User: A tryptophan sits in a helix of this target, a bacterial DUF2384 domain-containing protein, with nonpolar residues on one side and arginines on the other. How does a 65-residue minibinder meet that surface?

Target sequence: MVNELQAVVAELGGETTLGRALRTTNDLQSAIREGFPQMVVGSVMNSSGLTLRQLSATLDLSPRSLQRRRHSGRLARYESDRIYRLARIVALAKQYIGDEDTATRWLKRPNRALGGQVPLELIDTELGARAVENALGRIAYGGVS

Starting binder: LLTPQQRAIKRVVARELLQEAREILEEGGSPTEIEEAEMNVELARVFRRNLAEDARAERRARRRQ

The two are predicted to dock like this:
């Protein structure tokens, strides 16, 4: 089984993009608190198949804020936390569905299990992200009923 | 390599996805329901492909022994 932490780290662009070793969930929490390097935005756009505008809308973040070249070169903590949420959902979708392209398409299409809503439109809140995770779990573990 | 339990689950889910898609398409659905039926077909194809690839990988592993 792919390590869930390492799957999320891969969606964020890996240790090279994150600029640090990430061996434990505590390491990832510390990276979120410090703020991800801005390059993580490009990595997540690539792994999710989202444009900057779609990513910004999905996470309720300002596109301008995500493009801004800060002195530190890092995103704010709240931006990093929301980007982590997306990375987690993308990693789970790819793992549970077993195909990267199909996973990103699934995330972009209406889903009856989610009341006809598009999975990516739900992850602007943690409650919505949890609903998407539950839908993915039903696919992976056979709870289709 | 998938476990036997994972393989069994994937087979059942793929079958159920296809049946649900057939029911939607036979009864006629809204555009949203038709899109979901098409997604179900795509998911089932992926699961069946991955099962076939897993079976080939298992055969290769046995030949090395």

Reply: Mostly through its second helix, where M39 rests on that tryptophan, the target's W106. Binder residues L43 and F47 lie against target I97, while E20 on the first helix pairs with target R112. Unless I specify otherwise, positions up to 65 are the binder's and higher ones the target's. All structures and binding effects here are model predictions, not experimental findings.

User: What happens with M39A?

Reply: It is predicted to diminish binding sharply. Methionine reaches W106, whereas alanine offers only a methyl group, and the mutant has no reliable bound arrangement. Covering the tryptophan appears to matter.

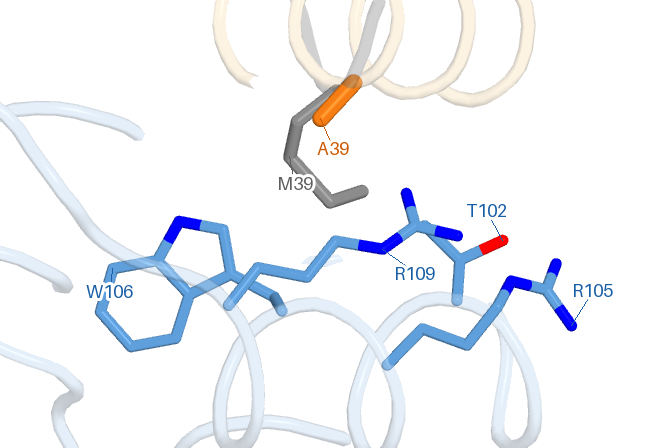
M39A beside target T102, R105, W106 and R109, with the old side chain gray, the new one orange and target residues blue. Here and below, any dashes link polar atoms that lie close in one sampled model; the text goes by what most predictions agree on, which may be fewer bonds.

User: And E36M?

Reply: Predicted affinity is higher, and this mutant becomes the running best. Glutamate touches R112 and hydrogen-bonds to its backbone. Methionine gives up that bond but lies along P110, N111 and R112, so a flexible nonpolar chain seems to suit this loop. New contacts also form between I24 and R112, E35 and P110, and M39 and R109.

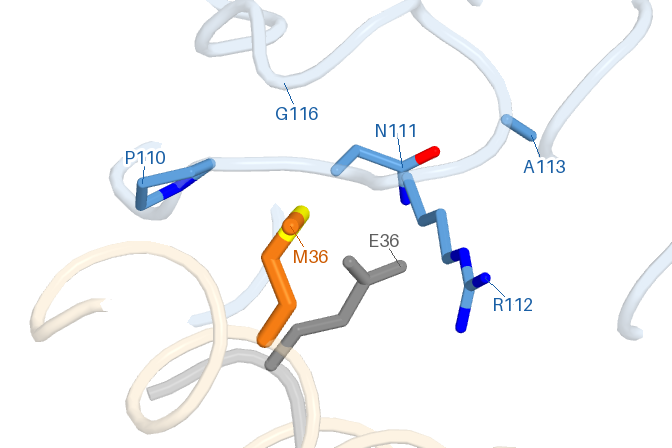
E36M with target P110, N111, R112, A113 and G116.

User: What about V13F, I24L and M36E together?

Reply: That mutant comes out far behind in the prediction. F13 still touches I139, but L24 only grazes R112, and E36 trades its contacts with P110 and N111 for a salt bridge to R112. K10 and R49 gain backbone hydrogen bonds, while I9 leaves Y141 and both T32 and E35 leave P110. Lost packing is a plausible cause, though no single substitution can be blamed.

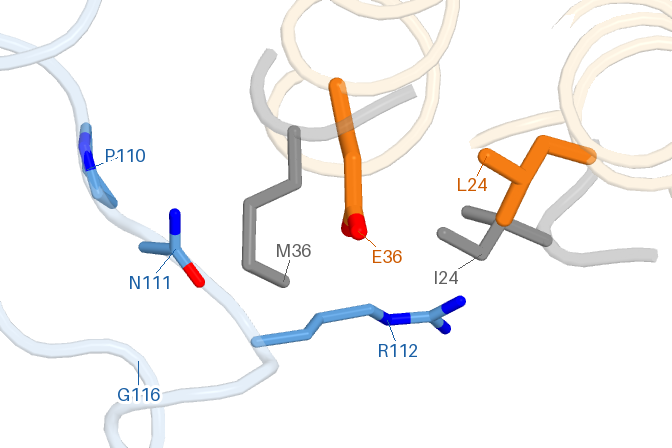
M36E and I24L near target P110, N111, R112 and G116.

User: Does R64S make a difference?

Reply: Predicted affinity is essentially unchanged. Neither side chain keeps a steady hold on the target from this far end of the second helix. The running best stays.

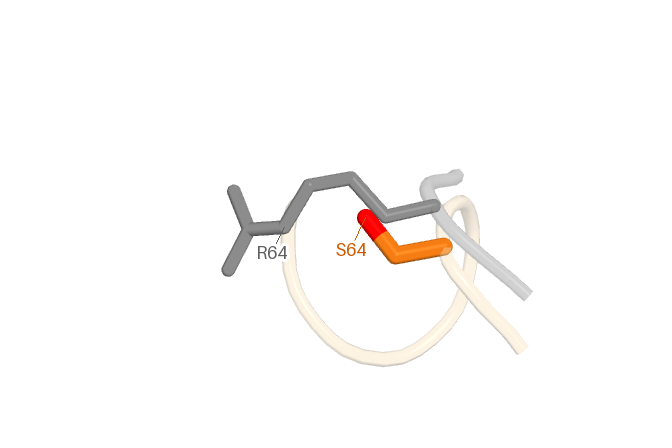
R64S, with no target residue close enough to draw.

User: Suppose M36R, E42K and R49E are combined.

Reply: The mutant badly underperforms in silico, and its placement on the target is uncertain. In the running best, E42 forms salt bridges with R105 and R109, and R49 with D99. Both reversals would bring like charges together, and R36 puts another positive charge near R112. Repulsion is a likely reason, with each substitution's share unknown.

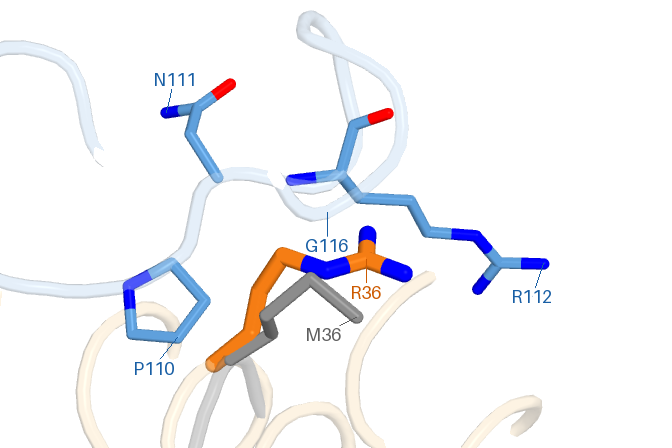
M36R overlaid on the earlier pose, with target P110, N111, R112 and G116.

User: How about L43W, R49V and N50E?

Reply: Predicted affinity is much lower, with no dependable complex to inspect. L43 fits among I97, W106 and I139, where tryptophan may be too bulky. Valine cannot keep R49's salt bridge to D99, and glutamate cannot donate a hydrogen bond to the G98 backbone as asparagine can. Any of these could contribute.

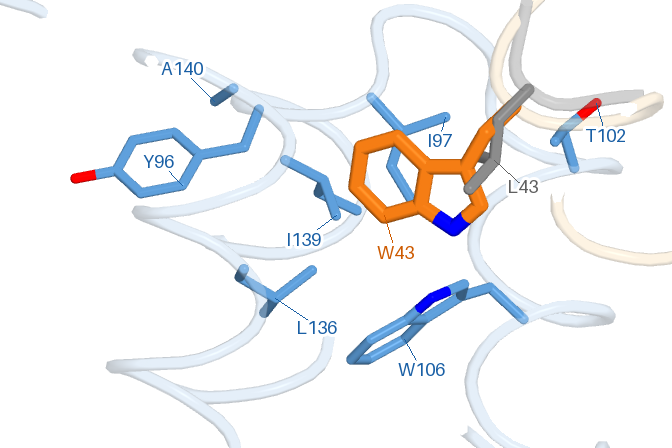
L43W overlaid on the earlier pose, with target I97, T102, W106 and I139 among the residues drawn.

User: And M36E with V46S and R49E?

Reply: Together they are predicted to diminish binding greatly, and the model finds no convincing pose. The methionine along the loop is gone, serine offers less surface than valine to I97, D99 and T102, and E49 would face the acidic D99. These effects cannot be separated.

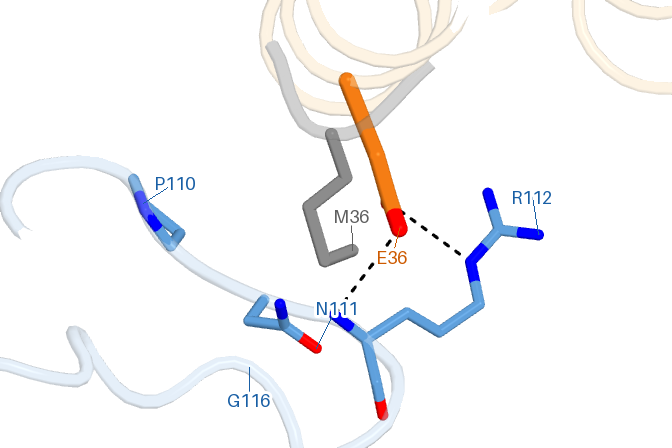
M36E with target P110, N111, R112 and G116.

User: What does I9T do?

Reply: It comes out about level in the prediction, so the running best keeps I9. Threonine touches Y141 just as isoleucine does, suggesting that this edge of the interface tolerates a smaller, more polar branched residue.

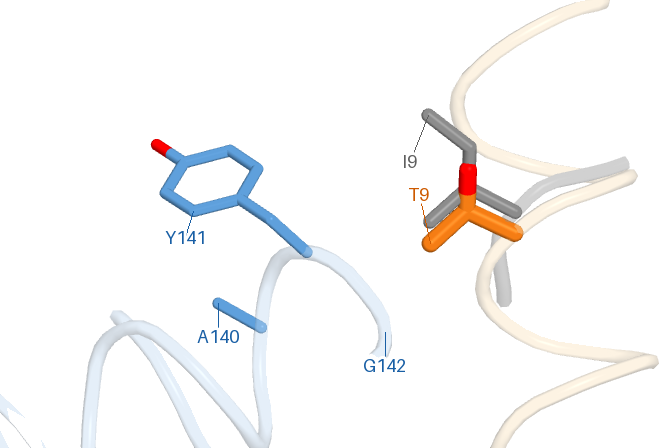
I9T beside target A140, Y141 and G142.

User: How do E35R, E38G and E42D fare as a set?

Reply: They come out behind in the prediction. E35 lies against R109 and P110 and forms a salt bridge with R109, whereas R35 only brushes P110. The shorter D42 still pairs with R105 but loses R109 and T102. Glycine removes E38's faint contact with R109 and may loosen the helix. All of them withdraw from R109, which may explain the combined result.

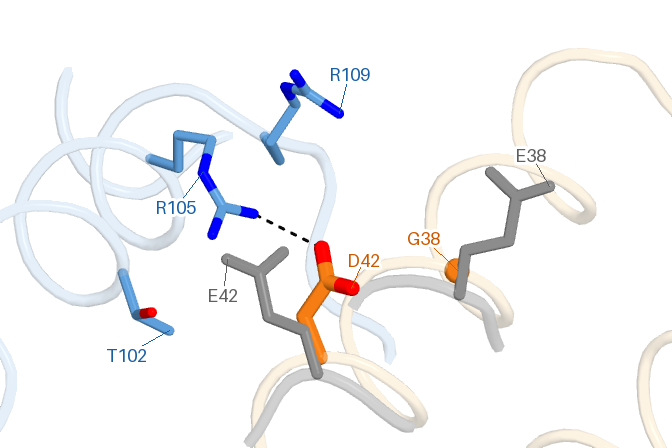
E42D and E38G with target T102, R105 and R109.

User: What about T32E, N50Q and Q65R?

Reply: Predicted affinity holds about steady, and none is carried forward. E32 touches P110 as threonine does, and position 65 stays free of lasting contact. The longer Q50 hydrogen-bonds to the backbone of I97 as well as G98, and M39 picks up R105, without a net gain.

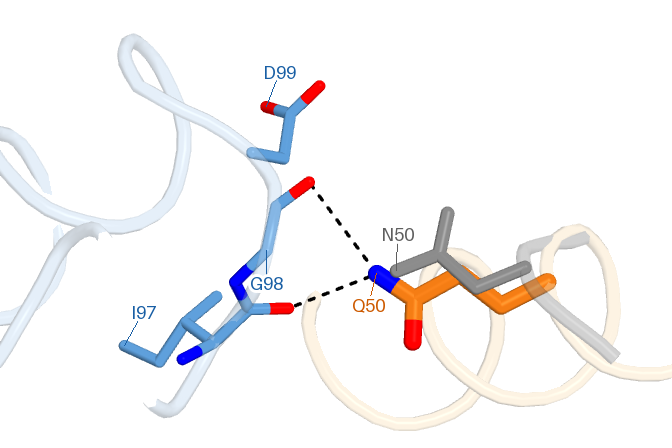
N50Q beside target I97, G98 and D99.

User: And E35Y on its own?

Reply: It underperforms the running best in silico. Tyrosine keeps neither the salt bridge to R109 nor the packing against R109 and P110, and M39 loses R109 too. An acidic side chain seems better matched to this basic patch than an aromatic ring.

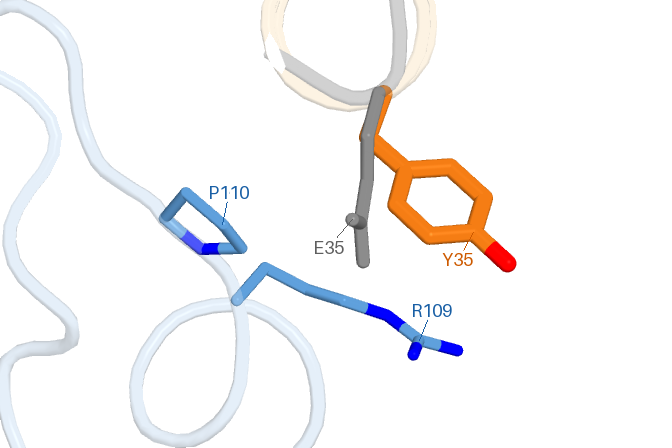
E35Y with target R109 and P110.

User: What happens with I24E?

Reply: The prediction shows no real change, and I24 stays. Packing against R112 gives way to a salt bridge with it. Arginine has both a hydrocarbon stem and a charged tip, so the two may be comparable ways to engage it.

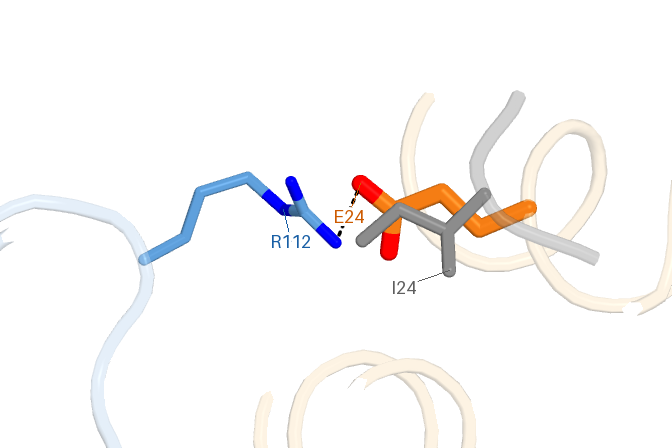
I24E beside target R112.

User: How about E20D, I24V and L43K?

Reply: This mutant falls far behind in the prediction and cannot be placed with confidence. Shortening E20 and I24 could pull both away from R112. Lysine would put a charge among I97, W106 and I139, where leucine sits. Burying it is probably costly, but the combination does not isolate that effect.

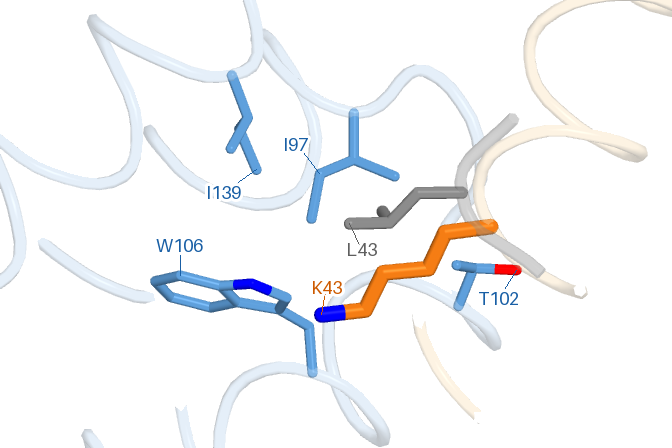
L43K overlaid on the earlier pose, with target I97, T102, W106 and I139.

User: What does M39F do?

Reply: It is predicted to diminish binding. Phenylalanine keeps methionine's contacts with W106 and R109 and adds T102 and R105, while K10 and N50 gain backbone hydrogen bonds. However, I24 leaves R112, E35 leaves P110, and E42 loses its hydrogen bond to T102. The rigid ring may disturb the surrounding fit. With alanine also unfavorable, this position seems to need both reach and flexibility.

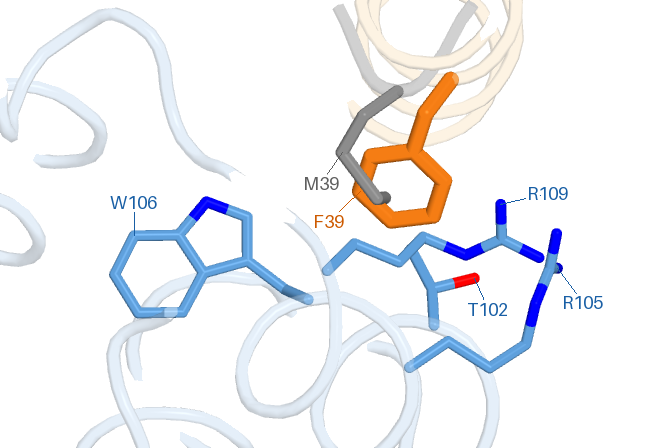
M39F with target T102, R105, W106 and R109.

User: And V13F by itself?

Reply: Predicted affinity is lower. Both side chains touch I139, but with phenylalanine, I9 loses Y141, as in the earlier mutant containing V13F. The ring may hold the first helix away from the target, and it could account for part of that earlier decline.

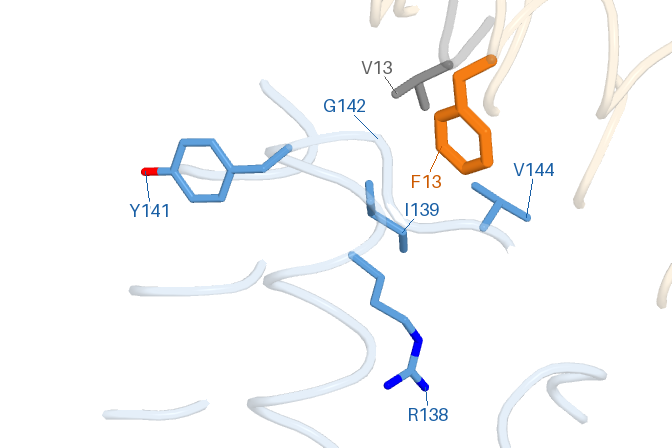
V13F with target R138, I139, Y141, G142 and V144.

User: What about V46T, R48Y and N50Q?

Reply: The combination outperforms the running best in silico and replaces it. Threonine keeps valine's branched shape and its contacts with D99 and T102, gives up I97, and adds a hydrogen bond to T102. Q50 again bonds to the backbone of I97 and G98, while position 48 has no stable contact either way. M39 gains R105, E42 lets go of T102, and L43 leaves W106. The new hydrogen bonds may help, but N50Q also appears in a neutral mutant, and no substitution can take sole credit.

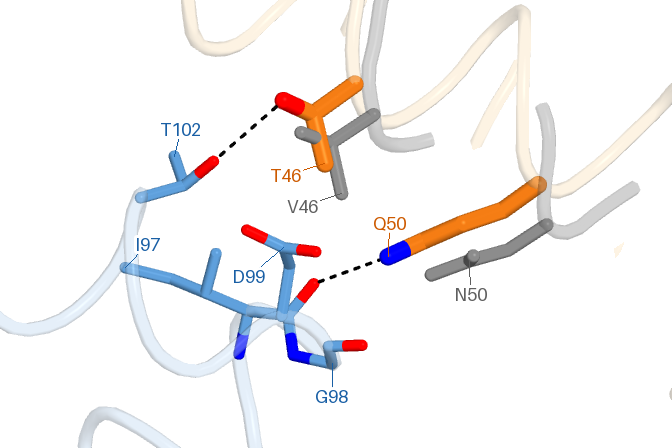
V46T and N50Q with target I97, G98, D99 and T102.

User: How does E42R fare?

Reply: It is predicted to diminish binding severely, leaving no trustworthy pose. E42 lies against R105 and forms a salt bridge with it, so arginine presumably turns attraction into repulsion. That agrees with the earlier mutant containing E42K.

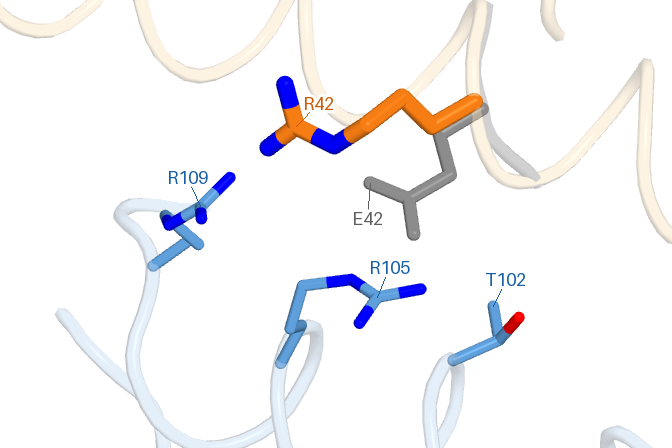
E42R overlaid on the earlier pose, with target T102, R105 and R109.

User: And E33N?

Reply: It is predicted to boost binding, and the running best now includes it. Neither glutamate nor asparagine makes a lasting contact with the target here, so the contacts do not explain the gain.

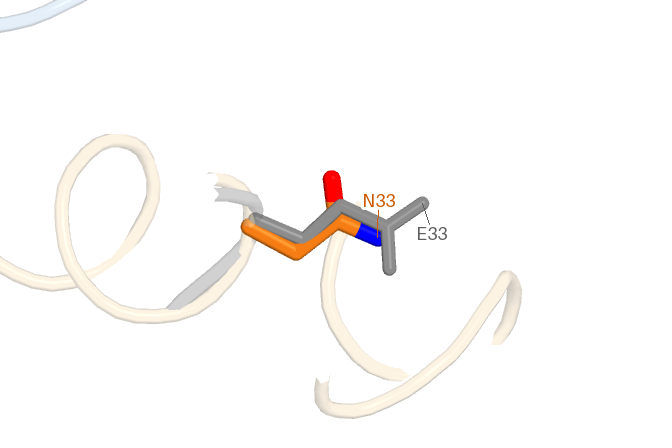
E33N, with no target residue near enough to draw.

User: What happens with E35M?

Reply: Predicted affinity is far lower. In this running best, E35 rests on P110, whereas methionine finds no steady partner. The binder shifts on the target, V13 loses I139, and E42 no longer packs against R105. Arginine and tyrosine also lack glutamate's negative charge, which may help align the binder near R109, though the lost P110 contact alone hardly explains so large a change.

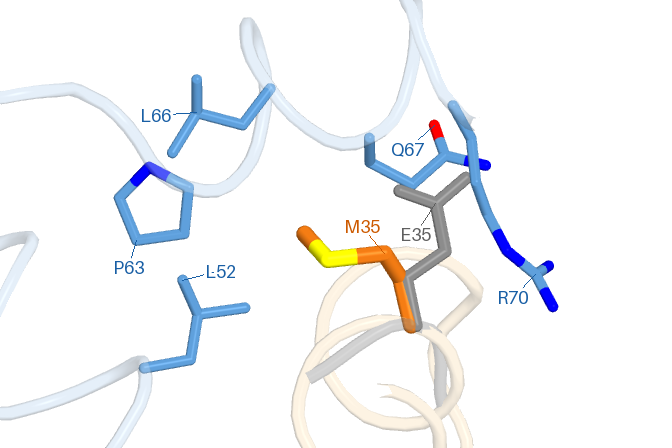
E35M, with the old binder overlaid on the new pose, near the target's L52, P63, L66, Q67 and R70.

User: Which design is best overall?

Reply: The one carrying E33N, E36M, V46T, R48Y and N50Q. It comes out far ahead of the start in the prediction, with a confidently modelled interface.

Final binder: LLTPQQRAIKRVVARELLQEAREILEEGGSPTNIEMAEMNVELARTFYRQLAEDARAERRARRRQ

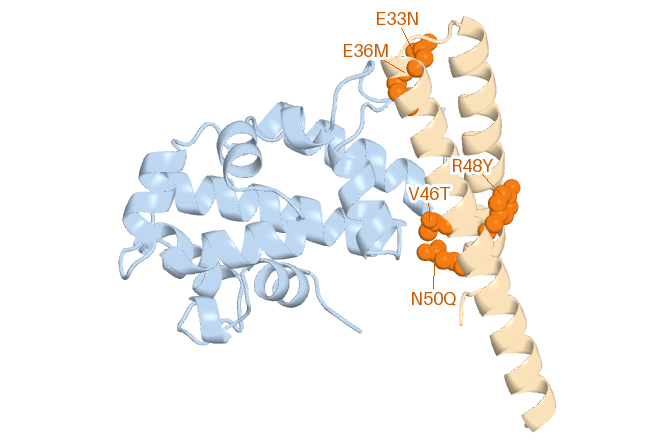
The whole final complex, with the target pale blue, the binder pale orange and side chains that differ from the start as orange spheres.

User: So what does this target want from a binder?

Reply: The predictions favor flexible nonpolar side chains at the center, with methionine at 39 over W106 and at 36 along P110, N111 and R112. L43 and F47 cover I97 and I139, although F47 is never varied and L43 changes only in combinations. Compact V13 suits its place against I139.

Around that center, they favor complementary charges: E42 facing R105 and R109, E35 beside R109 and P110, E20 and E27 toward R112, and R49 toward D99. The evidence is most direct for E42 and E35. T46 and Q50 supply hydrogen bonds to T102 and the I97–G98 backbone, with support only as a group with Y48, and N33 helps for no visible reason. Positions 9, 24 and 64 allow some variation.

The predictions argue against shrinking M39, placing phenylalanine at 13 or 39, replacing E35 or making position 42 positive. More tentatively, they also disfavor bulk or charge at 43 and an acid at 49.